Editing a helical minibinder against a bacterial MOSC domain

The target is a bacterial MOSC domain-containing protein.

Target sequence: MVPLSFDVLERELRSLSAPPRDIGVVRKLVRRLPAEGRECPESVVLDADRGLIGDQWAAGKANPEAQVTVMRADVASVMCRGGEYEVLGDNLFVELDTSASNLPPGTRIRVGVVECEVTPKPHTGCHKFSRRVGADALALTRTPEWKPQNLRGVHLRVLRSGRVAVGDAIVVESRP

Starting binder sequence: GIERKFEDLVRILRIMANMTLEKIERTGSLEKIEEYVERFIASARRLIDFFEREVRKDRRRRQ

Predicted structure:
Amino acid sequence: MVPLSFDVLERELRSLSAPPRDIGVVRKLVRRLPAEGRECPESVVLDADRGLIGDQWAAGKANPEAQVTVMRADVASVMCRGGEYEVLGDNLFVELDTSASNLPPGTRIRVGVVECEVTPKPHTGCHKFSRRVGADALALTRTPEWKPQNLRGVHLRVLRSGRVAVGDAIVVESRP
Amino acid sequence: GIERKFEDLVRILRIMANMTLEKIERTGSLEKIEEYVERFIASARRLIDFFEREVRKDRRRRQ
């Protein structure tokens, strides 16, 4: 698959509808498995100690500031040219504005019945991200115009455990 | 403000309902249909309760 060029990617991103800021929806759930495997279950448990149950986070370094990852589903779709986007490796793909102004660290978010907090750890691109969607996508996420939008995503930590399903609401409860 | 949050509420409820309908269309099981509808109702109720709290917060800020 040929990655989108910077100009094409920018045009596609600008054509997206503005995401909701306070009340959104979970579009896809992803459990990361060994050997870059992906499972897209209808529902998962988000656990305060173990993150998304069965996810590779708990088997690795288990950084509490990187427990659960969230990315805009519409952005993921553009970057993957309308194809399957679970390969990007985020746990939650949502319709919600993930920008720094909307979701500063400390923001409380409820995903279905699960209470979470946005962590200060940046969710930035890496060589795997660049390999999957191209160098221009990575470069675009770092430009002054786009960087504040956190197109790669944000991190959450789970404050109160519970089950989340595709189609559940994701809401911003409070901002610091 | 509250107007934008209400627009988001309406949009998201429509999406949730459509996703529920898609699941219903794919199953022939009455038991599954009941499950999907019950989940939609619970989720919508939580969302409406959230919105009500946001309205109360907005009223307090304006006082």

Every structure here is computed, and every verdict on binding comes from assessing the interface in those models, with nothing measured.

Step 1. We begin with K5Y, in the binder's first helix, where the lysine lies against D22 in a loop of the target. Predicted binding is weaker, so the starting design remains the running best. The tyrosine still leans on D22, but the binder's R4 comes away from the target's R21. A likely explanation is that an acidic neighbour is better served by a positive, flexible side chain than by a neutral ring.

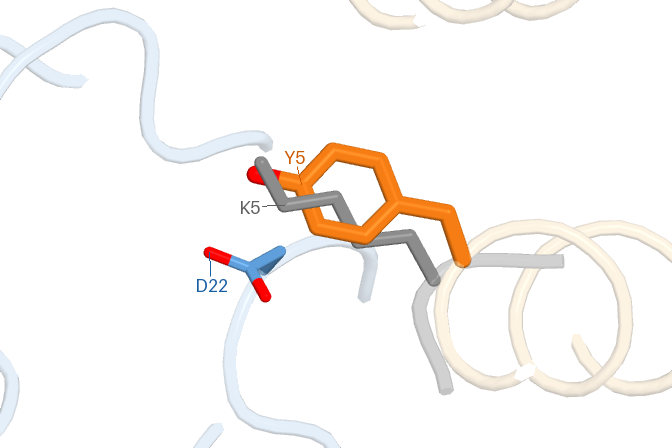
K5Y beside the target's D22, with the old side chain in gray, the new one in orange and target residues in blue. The close-ups each come from a single predicted structure, whose polar contacts are dashed; some don't hold up in repeat predictions, and the text doesn't count them.

Step 2. One turn along the helix is L9I, at a leucine that only grazes the target's I23. The model predicts weaker binding, and we drop the edit. Isoleucine actually sits more snugly against I23, but the binder's R4 leaves the target's R21 and its D8 leaves P20. Perhaps a side chain that branches next to the backbone shifts how this end of the helix sits, costing more than the closer contact earns.

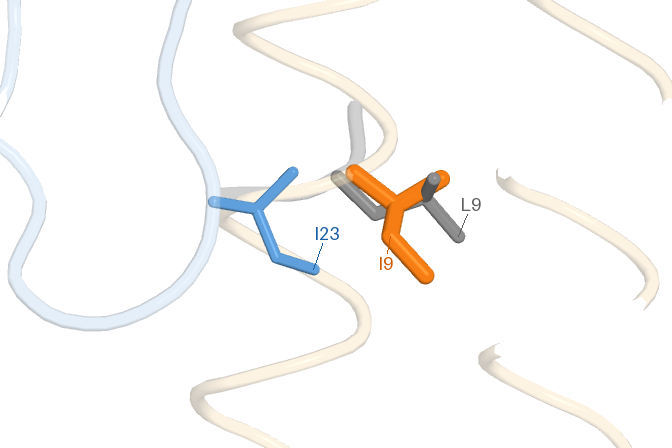
L9I, shown with the target's I23.

Step 3. Now take a pair, D8M + R11E. In the running best, D8 rests on the target's P20, and R11 forms a salt bridge with the target's E95. Predicted binding is much weaker, and neither edit is kept. Methionine reaches both P20 and I23, but the glutamate finds no lasting partner, and the binder's R4 loses the target's R21 and D22. Placing an acid near E95 may be unfavorable, and so may giving up the aspartate; this step cannot separate the two.

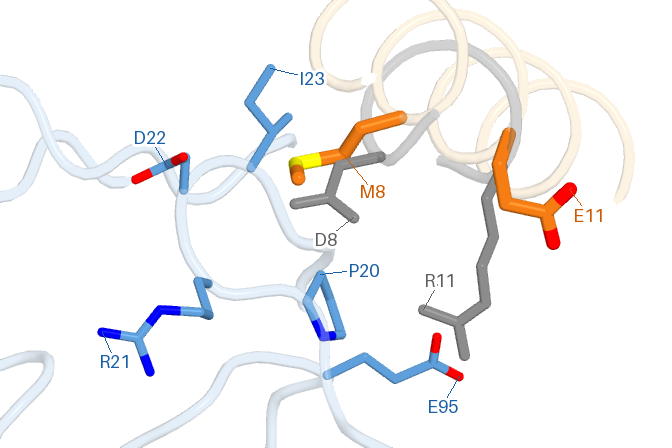
D8M + R11E among the target's P20, R21, D22, I23 and E95.

Step 4. K5A + R11E replaces the lysine next to the target's D22 and, again, the arginine paired with E95. The pair gives weaker predicted binding and is set aside. Alanine merely brushes the target's I23, the glutamate holds on to nothing, and the binder's R4 again parts from R21 and D22. Both edits remove positive charge from beside an acidic target residue, which plausibly explains the loss, although we cannot assign it to either one.

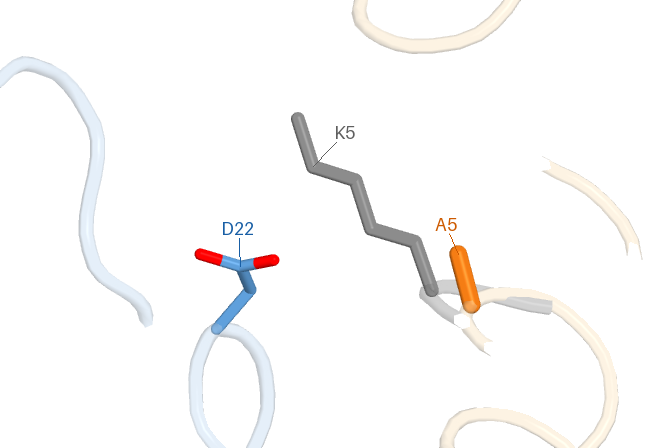
K5A, shown with the target's D22.

Step 5. We cross to the second helix for L47S, where leucine sits against the target's I23 and A169. Predicted binding is about the same, and the running best stands. Serine hardly reaches either residue, and the binder's R4 and R46 lose contacts too. Meanwhile, its K5 gains a salt bridge to the target's D22, R11 a hydrogen bond to the backbone of A18, and I12 a contact with P20. These gains along the first helix may offset the missing leucine.

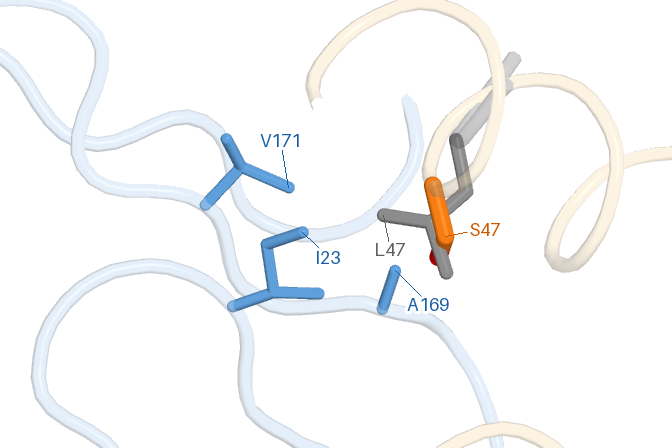
L47S near the target's I23, A169 and V171.

Step 6. E7R + R26K changes two first-helix residues, neither of which keeps up any contact with the target. Predicted binding is stronger, and the design with both edits becomes the running best. The new side chains do not engage the target either; the visible gain is a hydrogen bond from the binder's R11 to the backbone of the target's A18. The contacts do not really explain this result. An indirect effect of charge or helix positioning is possible, and neither edit can be credited alone.

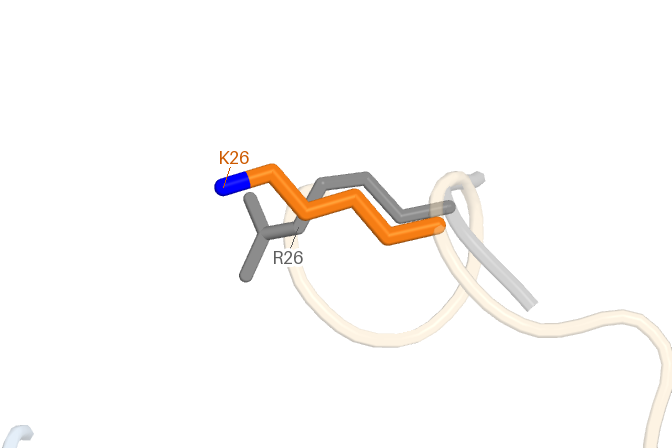
R26K, with no target residue near enough to be drawn.

Step 7. Next is M19I, late in the first helix, where methionine now lies against the target's R27 and G167. The prediction is for stronger binding, so I19 joins the running best. Isoleucine settles against V166 and G167, while the binder's I15 gains contact with the target's V25 and R27, and its K23 with V166. A shorter, less flexible hydrophobic side chain probably fits this patch more closely and lets its neighbours draw in.

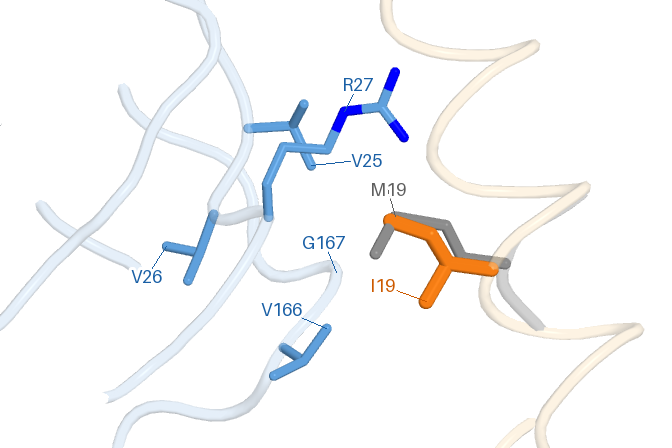
M19I with the target's V25, V26, R27, V166 and G167.

Step 8. D8L, on its own, replaces an aspartate that touches the target's P20 and I23 in the running best. Binding is predicted to be weaker, and the aspartate stays. Leucine has the same neighbours, but the binder's R11 loses its hydrogen bond to the target's A18, I12 slips off V25, and I15 off R27. Farther away, the binder's Y36 meets the target's E42, while its E35 comes close to that same negative charge. I infer that a larger, nonpolar residue here displaces the helix, even though proline and isoleucine look like natural partners for it.

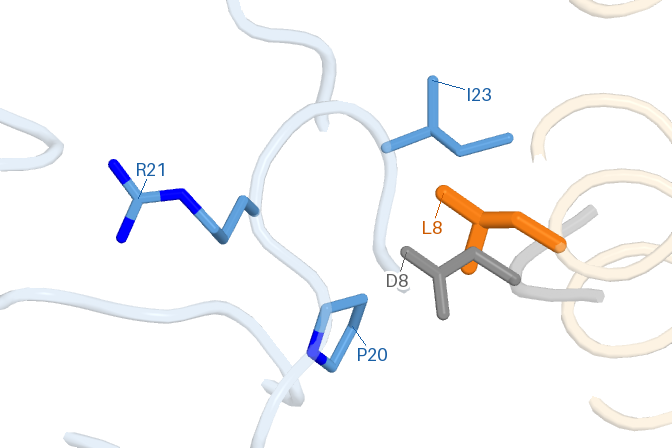
D8L beside the target's P20, R21 and I23.

Step 9. With R11V we remove an arginine that both pairs with the target's E95 and hydrogen-bonds to the backbone of A18. There is essentially no change in predicted binding, and the running best keeps its arginine. Valine makes no persistent contact with the target. The lost polar interactions therefore seem to add little, perhaps because water competes for them and a long side chain pays a price for being held still.

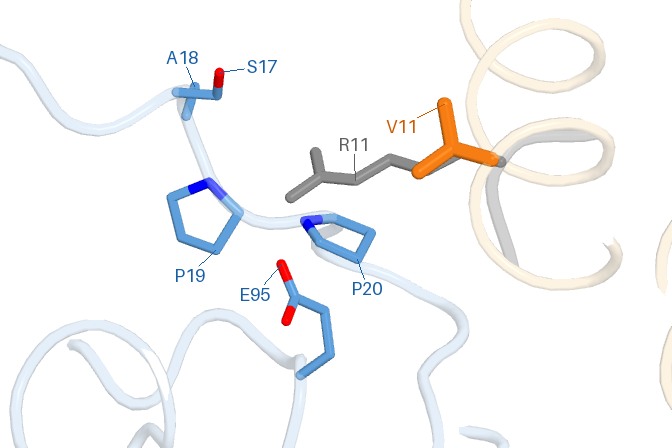
R11V, shown with the target's S17 to P20 and E95.

Step 10. Consider D8Y + I12K. The binder's D8 touches the target's P20 and I23, while I12 lies across P20, I23, G24 and V25. Predicted binding becomes far weaker, and the pair is discarded. The model cannot place the binder with confidence, so we have no new contacts to read. Burying a charged lysine against a largely nonpolar strand would be costly, but tyrosine adds bulk where leucine was already unfavorable, and either edit could be responsible.

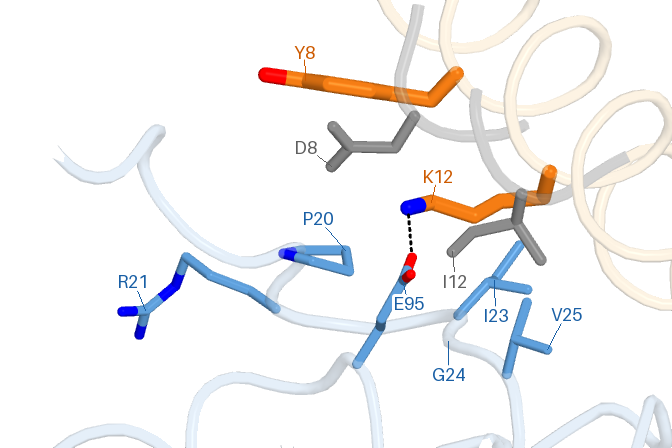
D8Y + I12K with the target's P20, R21, I23, G24, V25 and E95.

Step 11. Back on the second helix, we try R46K + F50L. The arginine skims the target's R110, G112 and V113, and the phenylalanine rests on D22, I23 and V171. Predicted binding holds roughly level, so neither edit is carried forward. Lysine just reaches V113, and leucine retains only V171. This suggests that the aromatic ring's wider reach is dispensable, unless the two edits have opposing effects that cancel.

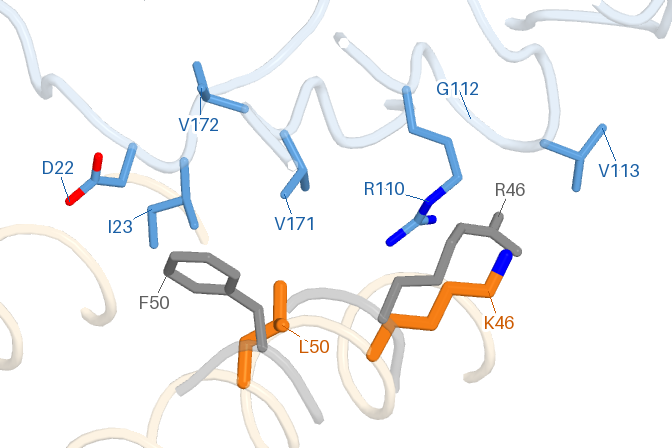
R46K + F50L near the target's D22, I23, R110, V113 and V171.

Step 12. S43N sits one turn earlier, where serine touches the target's A169 and hydrogen-bonds to its backbone. Here predicted binding is stronger, and N43 enters the running best. Asparagine preserves both interactions with A169, and it also lies against D168 and hydrogen-bonds to it. Its longer amide side chain can both donate and accept hydrogen bonds, which probably lets it engage these adjacent strand residues together. The gain comes even though the binder's E54 moves near the like-charged D22 of the target.

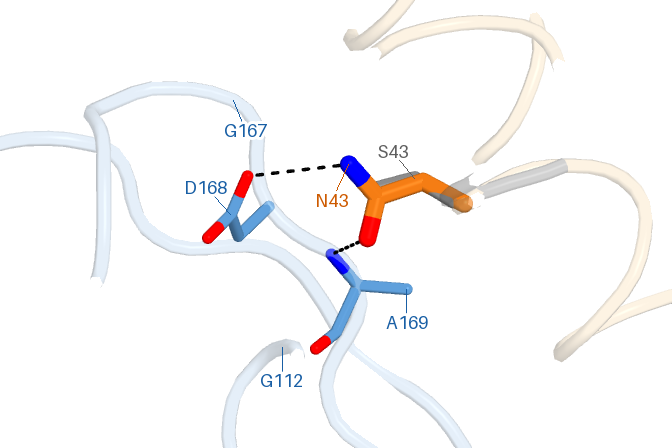
S43N with the target's G112, G167, D168 and A169.

Step 13. At the same position, N43A takes away the amide that bonds to the target's D168 and A169. The result is weaker predicted binding, and we retain asparagine. Alanine makes only glancing contact with D168. Elsewhere, the binder's D8 and L9 leave the target's I23 and K5 trades its salt bridge with D22 for simple contact, while R4 and R46 pick up R21 and V113. Taken with the serine comparison, this suggests that hydrogen bonding at position 43 helps hold the binder in register.

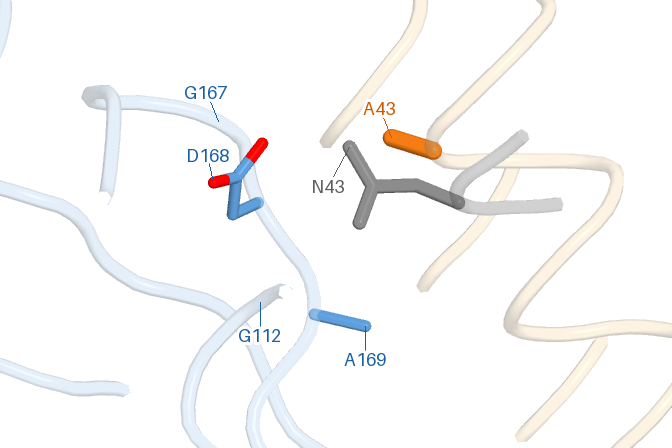
N43A with the target's G112, G167, D168 and A169.

Step 14. R11N puts a short, neutral polar residue in place of the arginine that reaches the target's E95 and A18. Predicted binding scarcely moves, and the running best is unchanged. Like valine, asparagine forms no lasting interaction with the target. That two such different side chains can stand in for arginine supports the view that its salt bridge is optional.

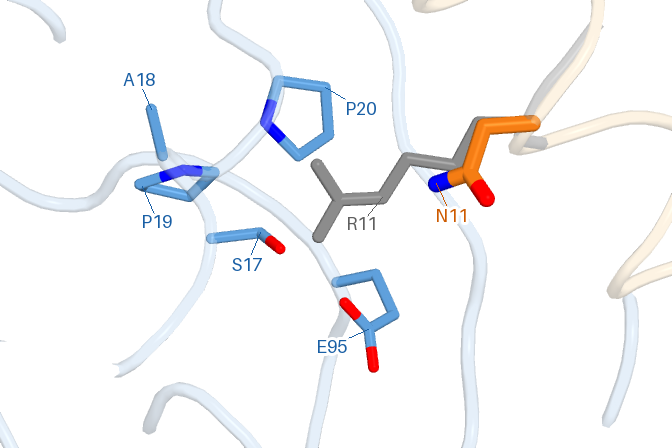
R11N, shown with the target's S17 to P20 and E95.

Step 15. D8F + R46N edits both helices, replacing the aspartate against the target's P20 and I23 and the arginine that lightly brushes G112 and V113. We get much weaker predicted binding and keep neither edit. Phenylalanine lies along the target's A18, P19 and P20, asparagine hydrogen-bonds to R110, and the binder's M16 reaches A169. However, the binder's L9 and I12 both leave the target's I23, and K5 loses its salt bridge to D22. The ring may be levering the first helix off the strand, in keeping with the other large residues at position 8, but R46N could share the blame.

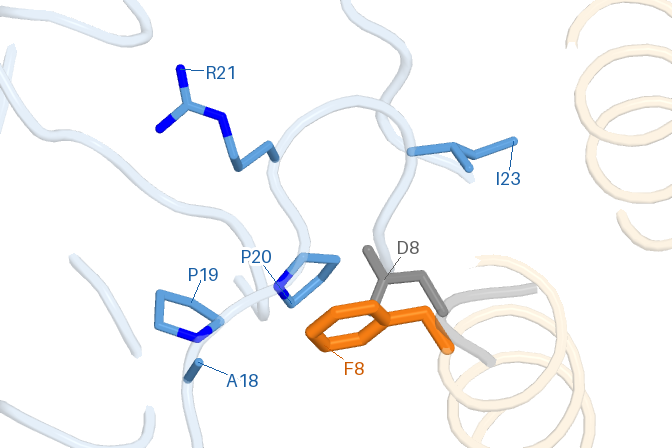
D8F among the target's A18, P19, P20, R21 and I23.

Step 16. M16I concerns a first-helix methionine that rests against the target's V25. The two designs come out about even in predicted binding, so methionine stays. Isoleucine touches A169 as well as V25, and the binder's R53 forms a salt bridge with the target's E173, while its I15 loses E95. Either hydrophobic side chain appears adequate here, with the rearrangements bringing no net benefit.

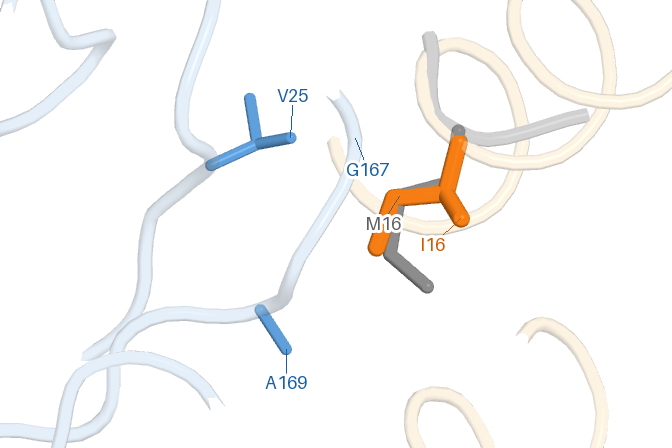
M16I beside the target's V25, G167 and A169.

Step 17. R11Q offers a longer amide in place of the arginine bonded to the target's E95 and A18. Predicted binding is much the same, and the edit is not adopted. Glutamine comes only into faint contact with P20 and E95. As with valine and asparagine, the rest of the interface apparently manages without the arginine's bonds.

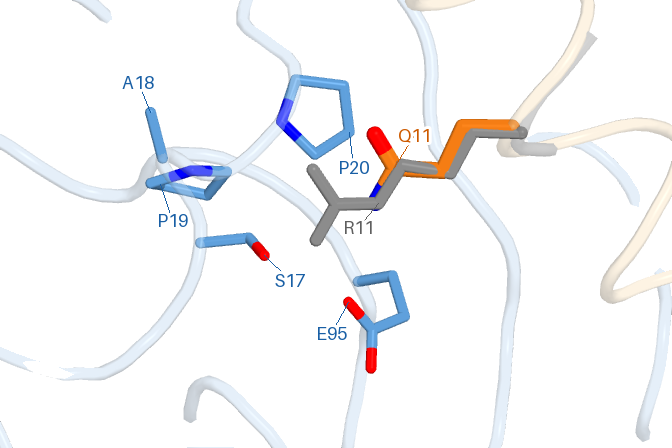
R11Q, shown with the target's S17 to P20 and E95.

The best design overall is the one from step 12, carrying E7R + M19I + R26K + S43N. Its predicted binding is far stronger than that of the starting design, and its interface is modelled with confidence.

Final binder sequence: GIERKFRDLVRILRIMANITLEKIEKTGSLEKIEEYVERFIANARRLIDFFEREVRKDRRRRQ

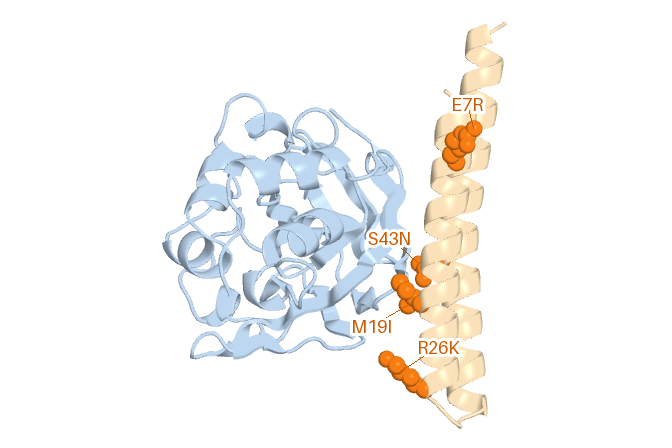
The whole final complex, with the target in pale blue, the binder in pale orange and the side chains that differ from the start as orange spheres.

So what does this target want from a binder? The predictions favor a hydrophobic helix face laid along the target's I23, G24 and V25 and onward to V166 and G167. The binder's L9, I12, I15, M16 and I19 supply it. Isoleucine is preferred to methionine at 19, either serves at 16, and leucine is preferred to isoleucine at 9. Position 12 is probably best kept nonpolar, though lysine was tried there only alongside another edit.

On the second helix, the predictions favor asparagine at 43, hydrogen-bonded to the target's D168 and A169, over serine or alanine. The binder's L47 and F50 cover the target's I23, A169 and V171, yet smaller residues were tolerated at both, in the case of 50 as part of a pair. Around this core, the models place positive side chains against the target's acids: K5 with D22, K23 with E42, and R39 with D168. Only K5 was edited, and both designs lacking it had weaker predicted binding. The E7R + R26K pair is also favored, for reasons the contacts leave open.

The main thing the predictions argue against is a large, uncharged residue in place of the binder's D8: leucine was unfavorable alone, and methionine, tyrosine and phenylalanine each belonged to a strongly unfavorable pair. Position 11 accepts arginine or any of the neutral residues tried, but glutamate appeared only in unfavorable pairs, so an acid facing the target's E95 deserves caution.